# An Arginine Among Leucines: Swaps in a Small Helical Binder

One arginine gives this site its character. It sits on a strand face that is otherwise largely greasy, so a binder has to offer it negative charge while covering the leucines and valines around it. The target is a DUF2190 domain-containing protein from Alphaproteobacteria, and the binder is a 67-residue helical miniprotein. Structures and outcomes alike were computed from modelled interfaces; none was measured in an experiment.

Target sequence: MSIRRPNPNTLITGPNDIVDLGGGVAGASITVGAENTNVRAIAIQLKDGQGNDLAVRASVEIAVFADANGDAFVATGGSTGIAVGTDGALLTIVAKKLFRAVSEADGDIDLTWTDTGTEAAYLGVILPSGKVIISAALTNT

Starting binder sequence: MDLKKEFGITEDKFDAMIILLLELDEEGYNFDSSAYDMFENMKLGLSEEQANRLIELMREAVEERRQ

Predicted starting complex, target first:
Amino acid sequence: MSIRRPNPNTLITGPNDIVDLGGGVAGASITVGAENTNVRAIAIQLKDGQGNDLAVRASVEIAVFADANGDAFVATGGSTGIAVGTDGALLTIVAKKLFRAVSEADGDIDLTWTDTGTEAAYLGVILPSGKVIISAALTNT
Amino acid sequence: MDLKKEFGITEDKFDAMIILLLELDEEGYNFDSSAYDMFENMKLGLSEEQANRLIELMREAVEERRQ
């Protein structure tokens, strides 16, 4: 097996492993769940240019912002902060603040936000195009 | 080998981690430290022995995909 790049926005790592590194991801839907004992579920569904659920694995960046406009990163980033659940994989770029993520083949990424405090926080999904989609507040009580 | 029983991860999760490592290989990320970071982000709670075994499986999978 060899790694192929049919174009700069696609990575093929095997017969069944096609990863969209750009081109196809044009949006995301971010759902922030209710707080349950300092934890919120965050469901991310990546979208194509027509608003349909993405049907390939894709790579995006995840940021944790201090405001709804994405002007600054969080100061602390919660207690545990962001973790990844059932869907996707997550690598830390800047502790608590910036991550690289790979979705499932259906474009799903499941995260959690854990904060025993009340820090203002918003999740940003940064697409390869540079577009930033910002969630509802993650802030716990 | 049963990834779920030994490490608490699915095959899909294992593959997602492998793809992330392959993507970041071109950016000069250290393989072992990146793997440990991903384990921490999933809150797996692996022993040092389990983590080392999983890393070796991941290394084999990455090497297989590079050929």
């Amino acid at each position: 097996m060899s790694i192929r790049r049919p174009n700069p926005n696609t990575l093929i790592t095997g017969p069944n492993d096609i990863v969209d590194l750009g081109g196809g991801v044009a949006g995301a839907s971010i759902t922030v769940g209710a707080e349950n004992t300092n934890v919120r579920a965050i469901a991310i569904q990546l979208k194509d240019g027509q608003g349909n659920d993405l049907a390939v694995r894709a790579s995006v960046e995840i940021a944790v912002f201090a405001d709804a406009n994405g002007d600054a990163f969080v100061a602390t980033g919660g207690s545990t902060g962001i973790a990844v659940g059932t869907d996707g994989a997550l690598l830390t770029i800047v502790a608590k603040k910036l991550f690289r993520a790979v979705s499932e083949a259906d474009g799903d990424i499941d995260l959690t936000w854990t904060d025993t405090g009340t820090e203002a926080a918003y999740l940003g999904v940064i697409l390869p195009s540079g577009k930033v989609i910002i969630s509802a507040a993650l802030t716990n009580t | 080998m049963d990834l779920k029983k030994e490490f608490g991860i699915t095959e899909d999760k294992f593959d997602a981690m492998i793809i992330l490592l392959l993507e970041l290989d071109e950016e000069g990320y250290n393989f072992d430290s990146s793997a440990y970071d991903m384990f921490e982000n999933m809150k797996l709670g692996l022993s040092e022995e389990q983590a080392n075994r999983l890393i070796e499986l991941m290394r084999e999978a990455v090497e297989e995909r590079r050929q």

The arginine is target R100. In the starting model, binder E23 and E27 on helix 2 both paired with it, while binder L20 and L24 covered the nearby leucines. Helix 3 lay along target V84 and the L90 to T92 strand, with binder N41 and D37 hydrogen-bonding there. At the other end of helix 2, binder K13 reached the target loop at G85 to G88.

Each candidate below changed the current lead, and replaced it only if predicted to be better. Each swap is described before its result, leaving room for a guess.

## L20Y

Binder L20, in the middle of helix 2, packed against target A89, L90, L91, R100 and V102. The swap put a larger aromatic ring with a hydroxyl in its place.

L20Y vs. the current lead, predicted binding: a large advantage to the current lead, which stood. The model settled on no reliable pose, so there were no new contacts to read. A likely reason is that tyrosine was too bulky for a spot that leucine filled.

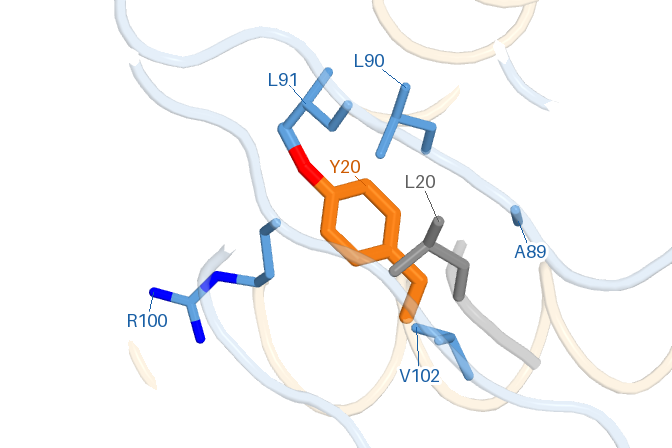
Close-up of L20Y with target A89, L90, L91, R100 and V102; the old side chain is gray, the new one orange and the target's residues blue. These views use one predicted model apiece and draw its polar contacts as dashes; some don't hold up in repeat predictions, and the text doesn't count them.

## E26S/S34L/K43V

Three swaps came together. Binder E26 on helix 2 only grazed target R5, S34 on helix 3 only grazed target L91, and K43, in the loop after helix 3, packed against target A83.

The predicted binding call for E26S/S34L/K43V against the target was a large loss, and the lead was kept. Again no dependable pose emerged. With no contacts to compare and three changes at once, the cause could not be assigned to any one of them.

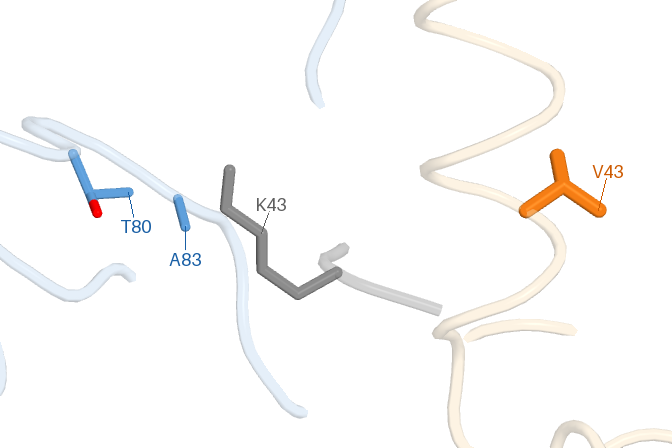
Close-up of K43V, laid onto the earlier design's pose, with target T80 and A83.

## M38E

Binder M38 on helix 3 packed against target L91. The swap replaced a flexible, greasy side chain with a charged one.

After M38E, the predicted affinity for the target was far lower, and the lead did not change. The new residue kept only a backbone-to-backbone hydrogen bond with target T92, and neighboring binder D37 lost its contacts with T92. The probable reason is that a carboxylate is a poor partner for leucine.

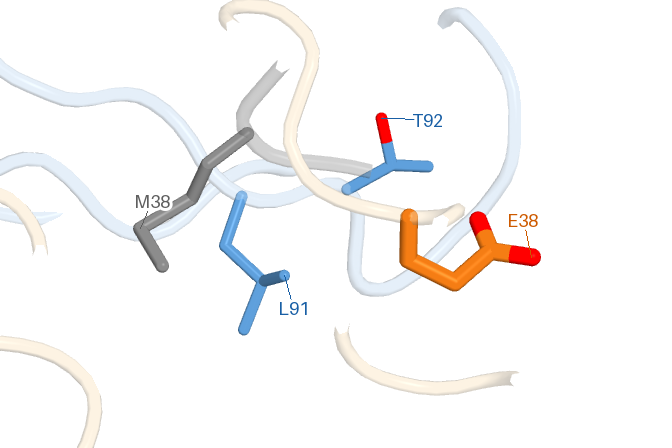
Close-up of M38E, with the old binder laid onto the new pose, and target L91 and T92.

## N41T

Binder N41 on helix 3 was a hub. It shared a backbone-to-backbone hydrogen bond with target V84, its side chain hydrogen-bonded to the backbone of L90 and to T92, and it packed on L90. Threonine is also polar, but shorter.

N41T appeared detrimental to binding in the model, by a plain margin, so the lead stayed. T41 kept the V84 and L90 contacts but lost the hydrogen bond to T92, and binder K43 came away from target A83. Threonine was perhaps too short to serve both L90 and T92.

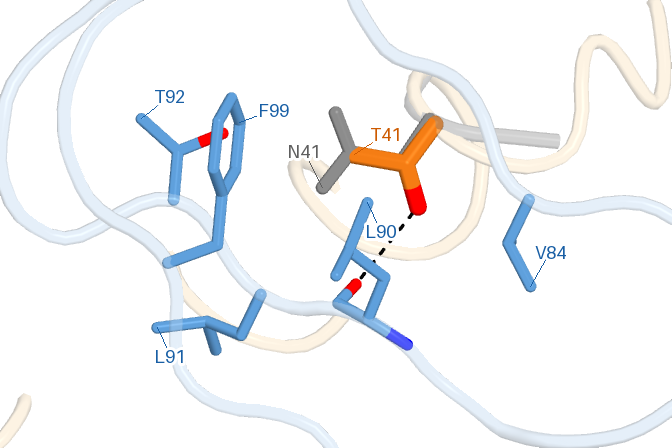
Close-up of N41T with target V84, L90, L91, T92 and F99.

## K13Y/L20S/D37S

This candidate changed three contact residues. Binder K13 hydrogen-bonded to the backbone of target G85, T86 and G88; L20 covered the greasy patch around L90 and V102; D37 packed on L91 and T92 and hydrogen-bonded to T92.

K13Y/L20S/D37S vs. the current lead, predicted binding: a large advantage to the current lead, which remained in place. No trustworthy pose was found. Serine would cover much less greasy surface than leucine, which may have contributed, but the three effects cannot be separated.

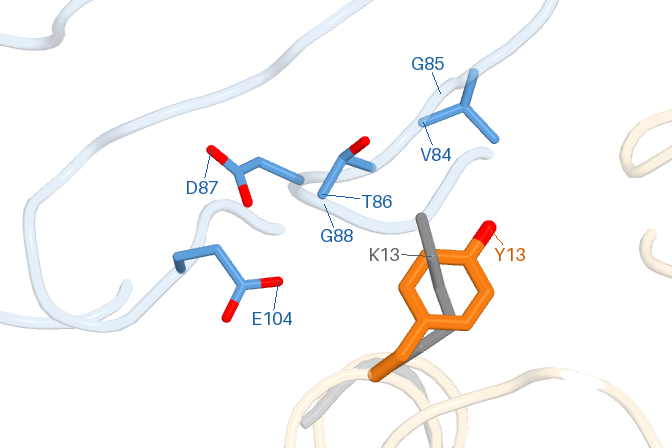
Close-up of K13Y, laid onto the earlier design's pose, with target V84, G85, T86, D87, G88 and E104.

## M38V

Here binder M38 was swapped for a smaller greasy residue, at the same position facing target L91.

The predicted binding call for M38V against the target was a plain loss, and the lead was retained. V38 still packed on L91, but the pose shifted. Binder D37 lost its contacts with T92, while N41 picked up new ones with L91 and T92. Valine's smaller size may have left L91 less well covered.

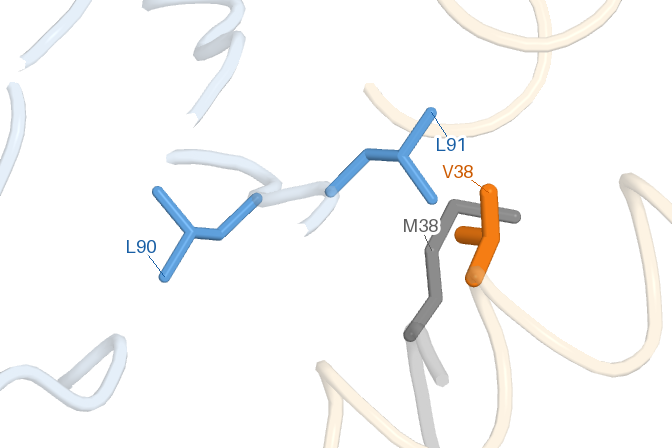
Close-up of M38V with target L90 and L91.

## E27L

Binder E27, toward the end of helix 2, formed a salt bridge with target R100. Leucine cannot.

After E27L, the predicted affinity for the target was about the same, so the swap was not adopted. L27 had no lasting contact with the target, though binder L22 now packed on target I3 and the repulsion between binder D15 and target D17 eased. Binder E23 still paired with R100, which may be why losing the second partner cost so little.

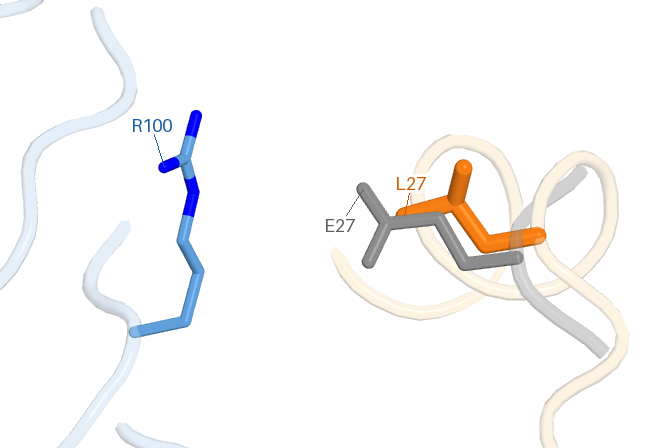
Close-up of E27L with target R100.

## M42R

Binder M42, near the end of helix 3, packed on target V84. The swap brought a long, positively charged side chain close to the G85 to G88 loop.

M42R appeared inconsequential for predicted binding, and the lead was left alone. R42 still packed on V84 and added hydrogen bonds to the backbone of G85 and G88. Binder K13, however, lost its own hydrogen bonds to those two glycines and turned to target T86, D87 and E104. The two positive side chains probably competed for the same loop.

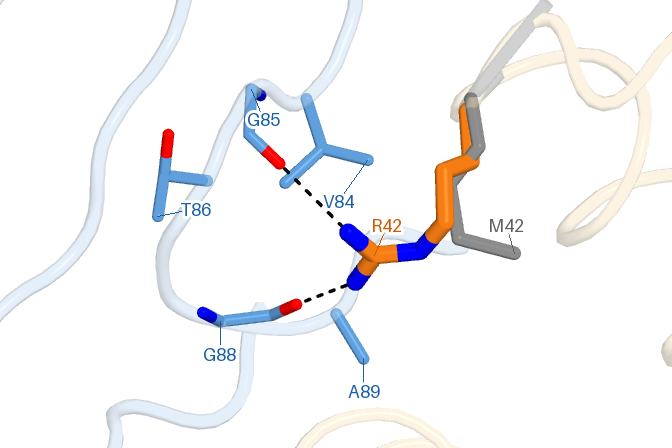
Close-up of M42R with target V84, G85, T86, G88 and A89.

## A16S

Binder A16 on helix 2 lay just beside target R57, G88, A89 and V102 without gripping any of them. Serine adds a small hydroxyl.

A16S vs. the current lead, predicted binding: a plain advantage to the variant, which became the new lead. S16 hydrogen-bonded to target R57 and E104, and the repulsion between binder D15 and target D17 disappeared. A small polar group probably suited this tight spot between polar neighbors.

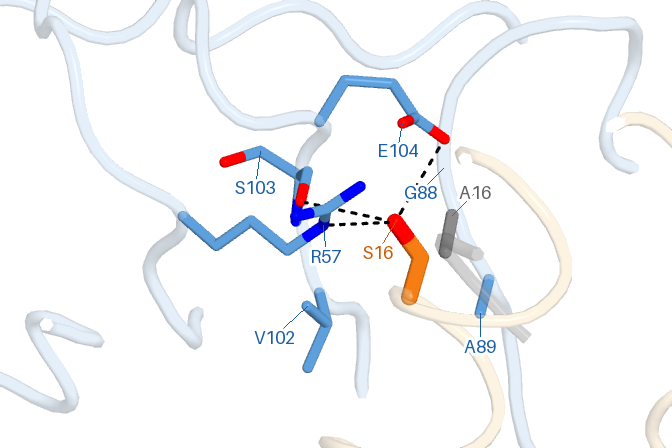
Close-up of A16S with target R57, G88, A89, V102, S103 and E104.

## D37N

Binder D37, at the start of helix 3, packed on target L91 and T92 and hydrogen-bonded to T92 through both its backbone and its side chain. Asparagine is close in size but carries no charge.

The predicted binding call for D37N against the target was a plain gain, and the swap was carried forward on top of A16S. N37 kept the packing and the hydrogen bond to the T92 backbone but not the one to its side chain. The pose shifted, and binder R65 lost its salt bridge with target D17. The contacts alone do not explain the gain; a neutral side chain may simply be cheaper to bury than a charged one.

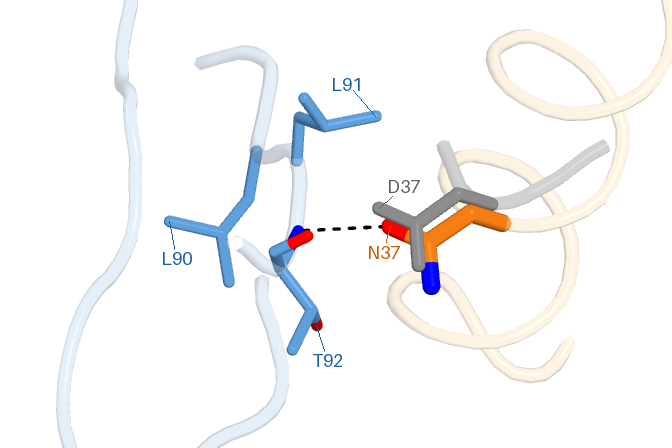
Close-up of D37N with target L90, L91 and T92.

## L3F/E60W/Q67N

None of these three binder residues touched the target in the current lead. L3 sat on helix 1, E60 on helix 4 and Q67 at the very end of the chain.

After L3F/E60W/Q67N, the predicted affinity for the target was lower, by a plain margin, and the lead held. F3 and W60 still made no contact, while N67 gained a hydrogen bond from its backbone to target S2 and binder E23 packed on target L21. The pose moved, but nothing in the contacts accounts for the loss.

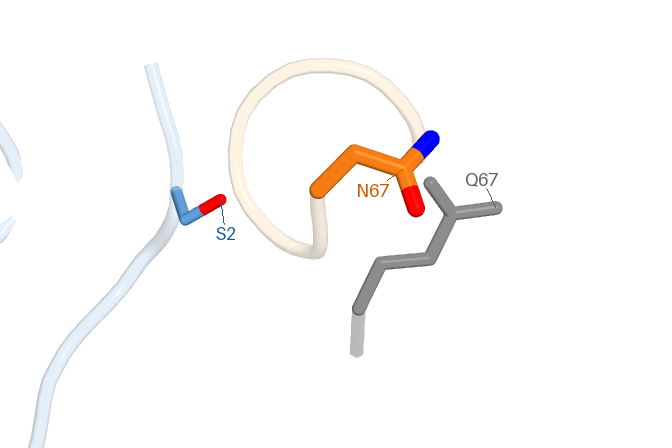
Close-up of Q67N with target S2.

## D15E/I19M/M42A

Binder D15 on helix 2 sat uncomfortably near target D17, another acid. One turn along, I19 packed on target V19, R57 and V102. On helix 3, M42 packed on target V84.

D15E/I19M/M42A appeared beneficial to predicted binding, by a plain margin, and the set became the new lead. E15 now packed on target R57, M19 packed on R57, A58 and V102, and A42 scarcely met V84. Binder D12 gained a salt bridge with R57, though S16 lost its hydrogen bond to E104. More negative charge around R57 is a plausible reason, but the three swaps were never tested apart.

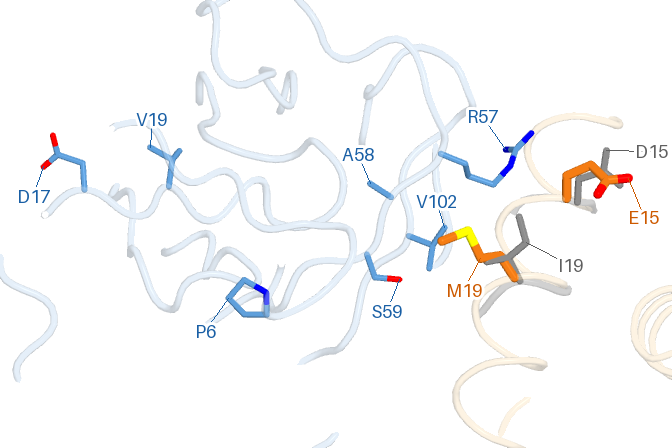
Close-up of I19M and D15E with target P6, D17, V19, R57, A58, S59 and V102.

## E56S

Binder E56 on helix 4 had no contact with the target. The swap removed its charge and shortened it.

E56S vs. the current lead, predicted binding: a tie, so the lead was unchanged. S56 made no contact either, which fits a position that is remote from the interface.

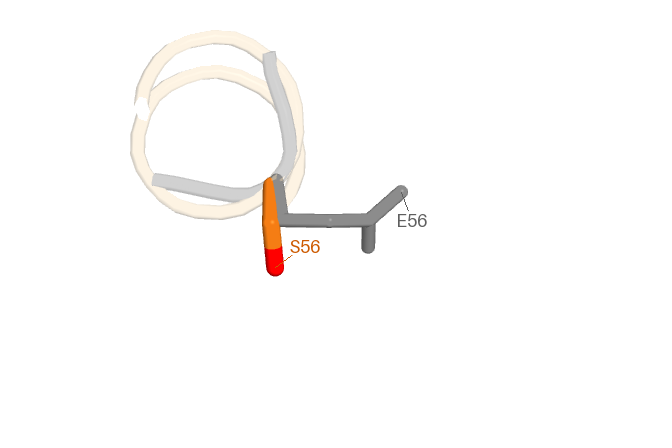
Close-up of E56S, where no target residue is close enough to be drawn.

## M38I

This candidate returned to binder M38, still packed on target L91, and tried a branched greasy residue larger than valine.

The predicted binding call for M38I against the target was no change, and M38 was kept. I38 held on to L91, binder L20 also packed there, and S16 regained its hydrogen bond to E104. Isoleucine probably had enough greasy bulk to stand in for methionine.

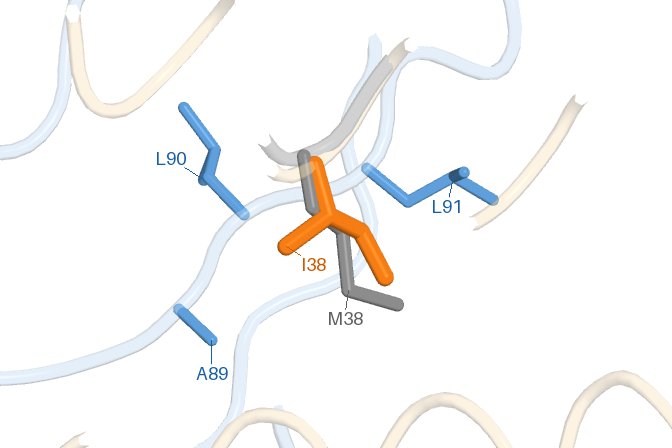
Close-up of M38I with target A89, L90 and L91.

## E40K

Binder E40 on helix 3 did not touch the target. The swap reversed its charge.

After E40K, the predicted affinity for the target was about the same, and the lead was not replaced. K40 found no partner on the target, so its new charge probably had little to act on.

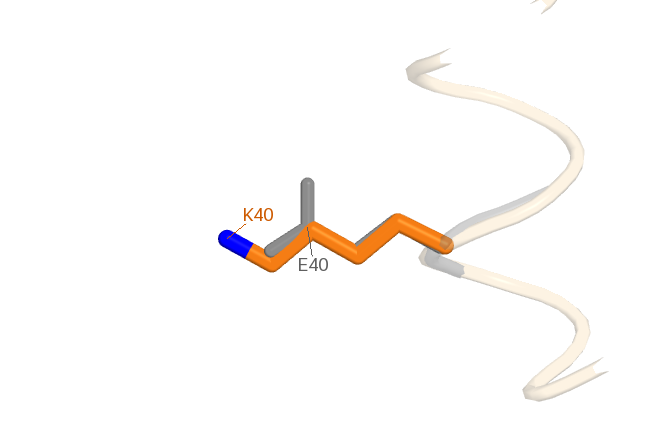
Close-up of E40K, where no target residue is close enough to be drawn.

## M19E

Binder M19, which had arrived with the D15E/I19M/M42A set, packed on target R57, A58 and V102. The swap made it acidic.

M19E appeared inconsequential for predicted binding, and M19 stayed in the lead. E19 still packed on R57 and V102 but lost A58, and binder E15 no longer packed on R57. Attraction between the new acid and R57 may have offset the lost greasy contact.

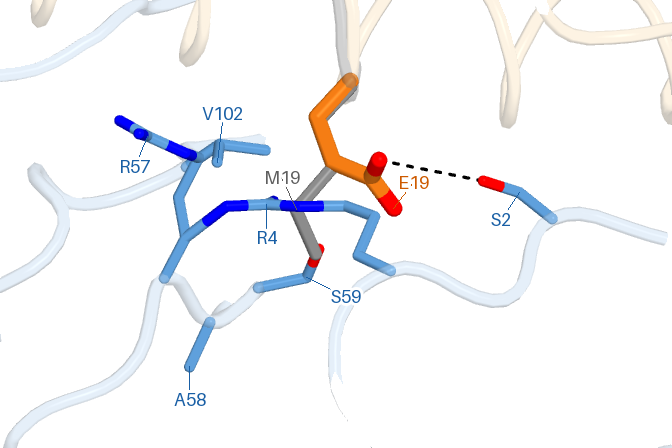
Close-up of M19E with target S2, R4, R57, A58, S59 and V102.

## S34D/N41E/K43R

Binder S34 brushed target L91, N41 was still the hub binding V84, L90 and T92, and K43 packed on A83. All three changed together.

S34D/N41E/K43R vs. the current lead, predicted binding: a plain advantage to the current lead, which was kept. D34 packed on L91 and R43 on A83, but E41 lost the hydrogen bond to the L90 backbone. Elsewhere, binder E27 let go of R100 and Y29 of I93. Glutamate's added charge and length may have suited the hub poorly, though the other two swaps could share the blame.

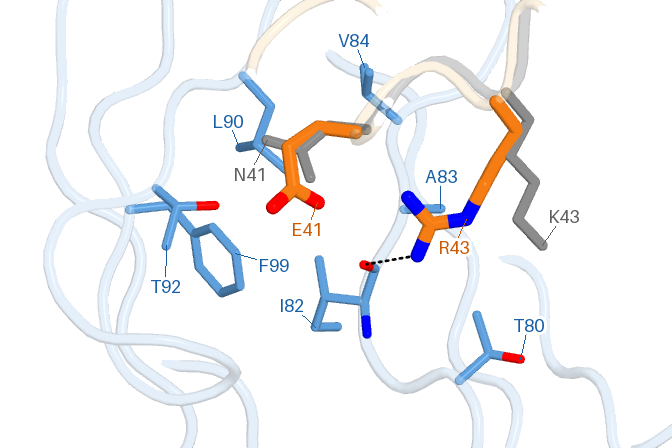
Close-up of N41E and K43R with target T80, I82, A83, V84, L90, T92 and F99.

## The design that remained

The best design overall was the lead set by D15E/I19M/M42A, which also carried A16S and D37N. It was predicted to bind far better than the starting design, with a confidently modelled interface.

Final binder sequence: MDLKKEFGITEDKFESMIMLLLELDEEGYNFDSSAYNMFENAKLGLSEEQANRLIELMREAVEERRQ

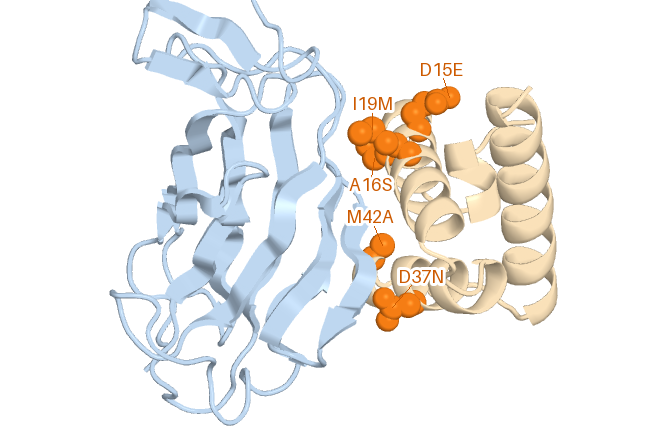
The whole final complex, with the target pale blue, the binder pale orange and the side chains that differ from the start shown as orange spheres.

## What this target wants from a binder

The predictions favor a greasy core on the binder. Position 20 wants leucine, which meets target A89, L90, R100 and V102; tyrosine there was predicted to be far worse. Position 38 wants a greasy side chain of good size against L91: methionine and isoleucine were predicted to be equal, valine worse and glutamate far worse.

Around that core, polar groups need to match their partners. Asparagine at 41 is favored because it serves both L90 and T92; threonine fell short, and glutamate did too, though in mixed company. At 37, neutral asparagine is favored over aspartate. Serine at 16 suits the small space near R57.

Acids belong near the target's arginines. E23 answers R100, and E27 seems to be a dispensable second partner. D12 and E15 lie by R57, although the benefit of E15 was never isolated. Position 19 tolerates either methionine or glutamate. K13 suits the backbone of the G85 to G88 loop, but its worth was not tested alone.

What to avoid, on these predictions, is charge against L91, a bulky ring at position 20, and a shortened hub at 41. Positions far from the interface, such as 40 and 56, offer little to gain.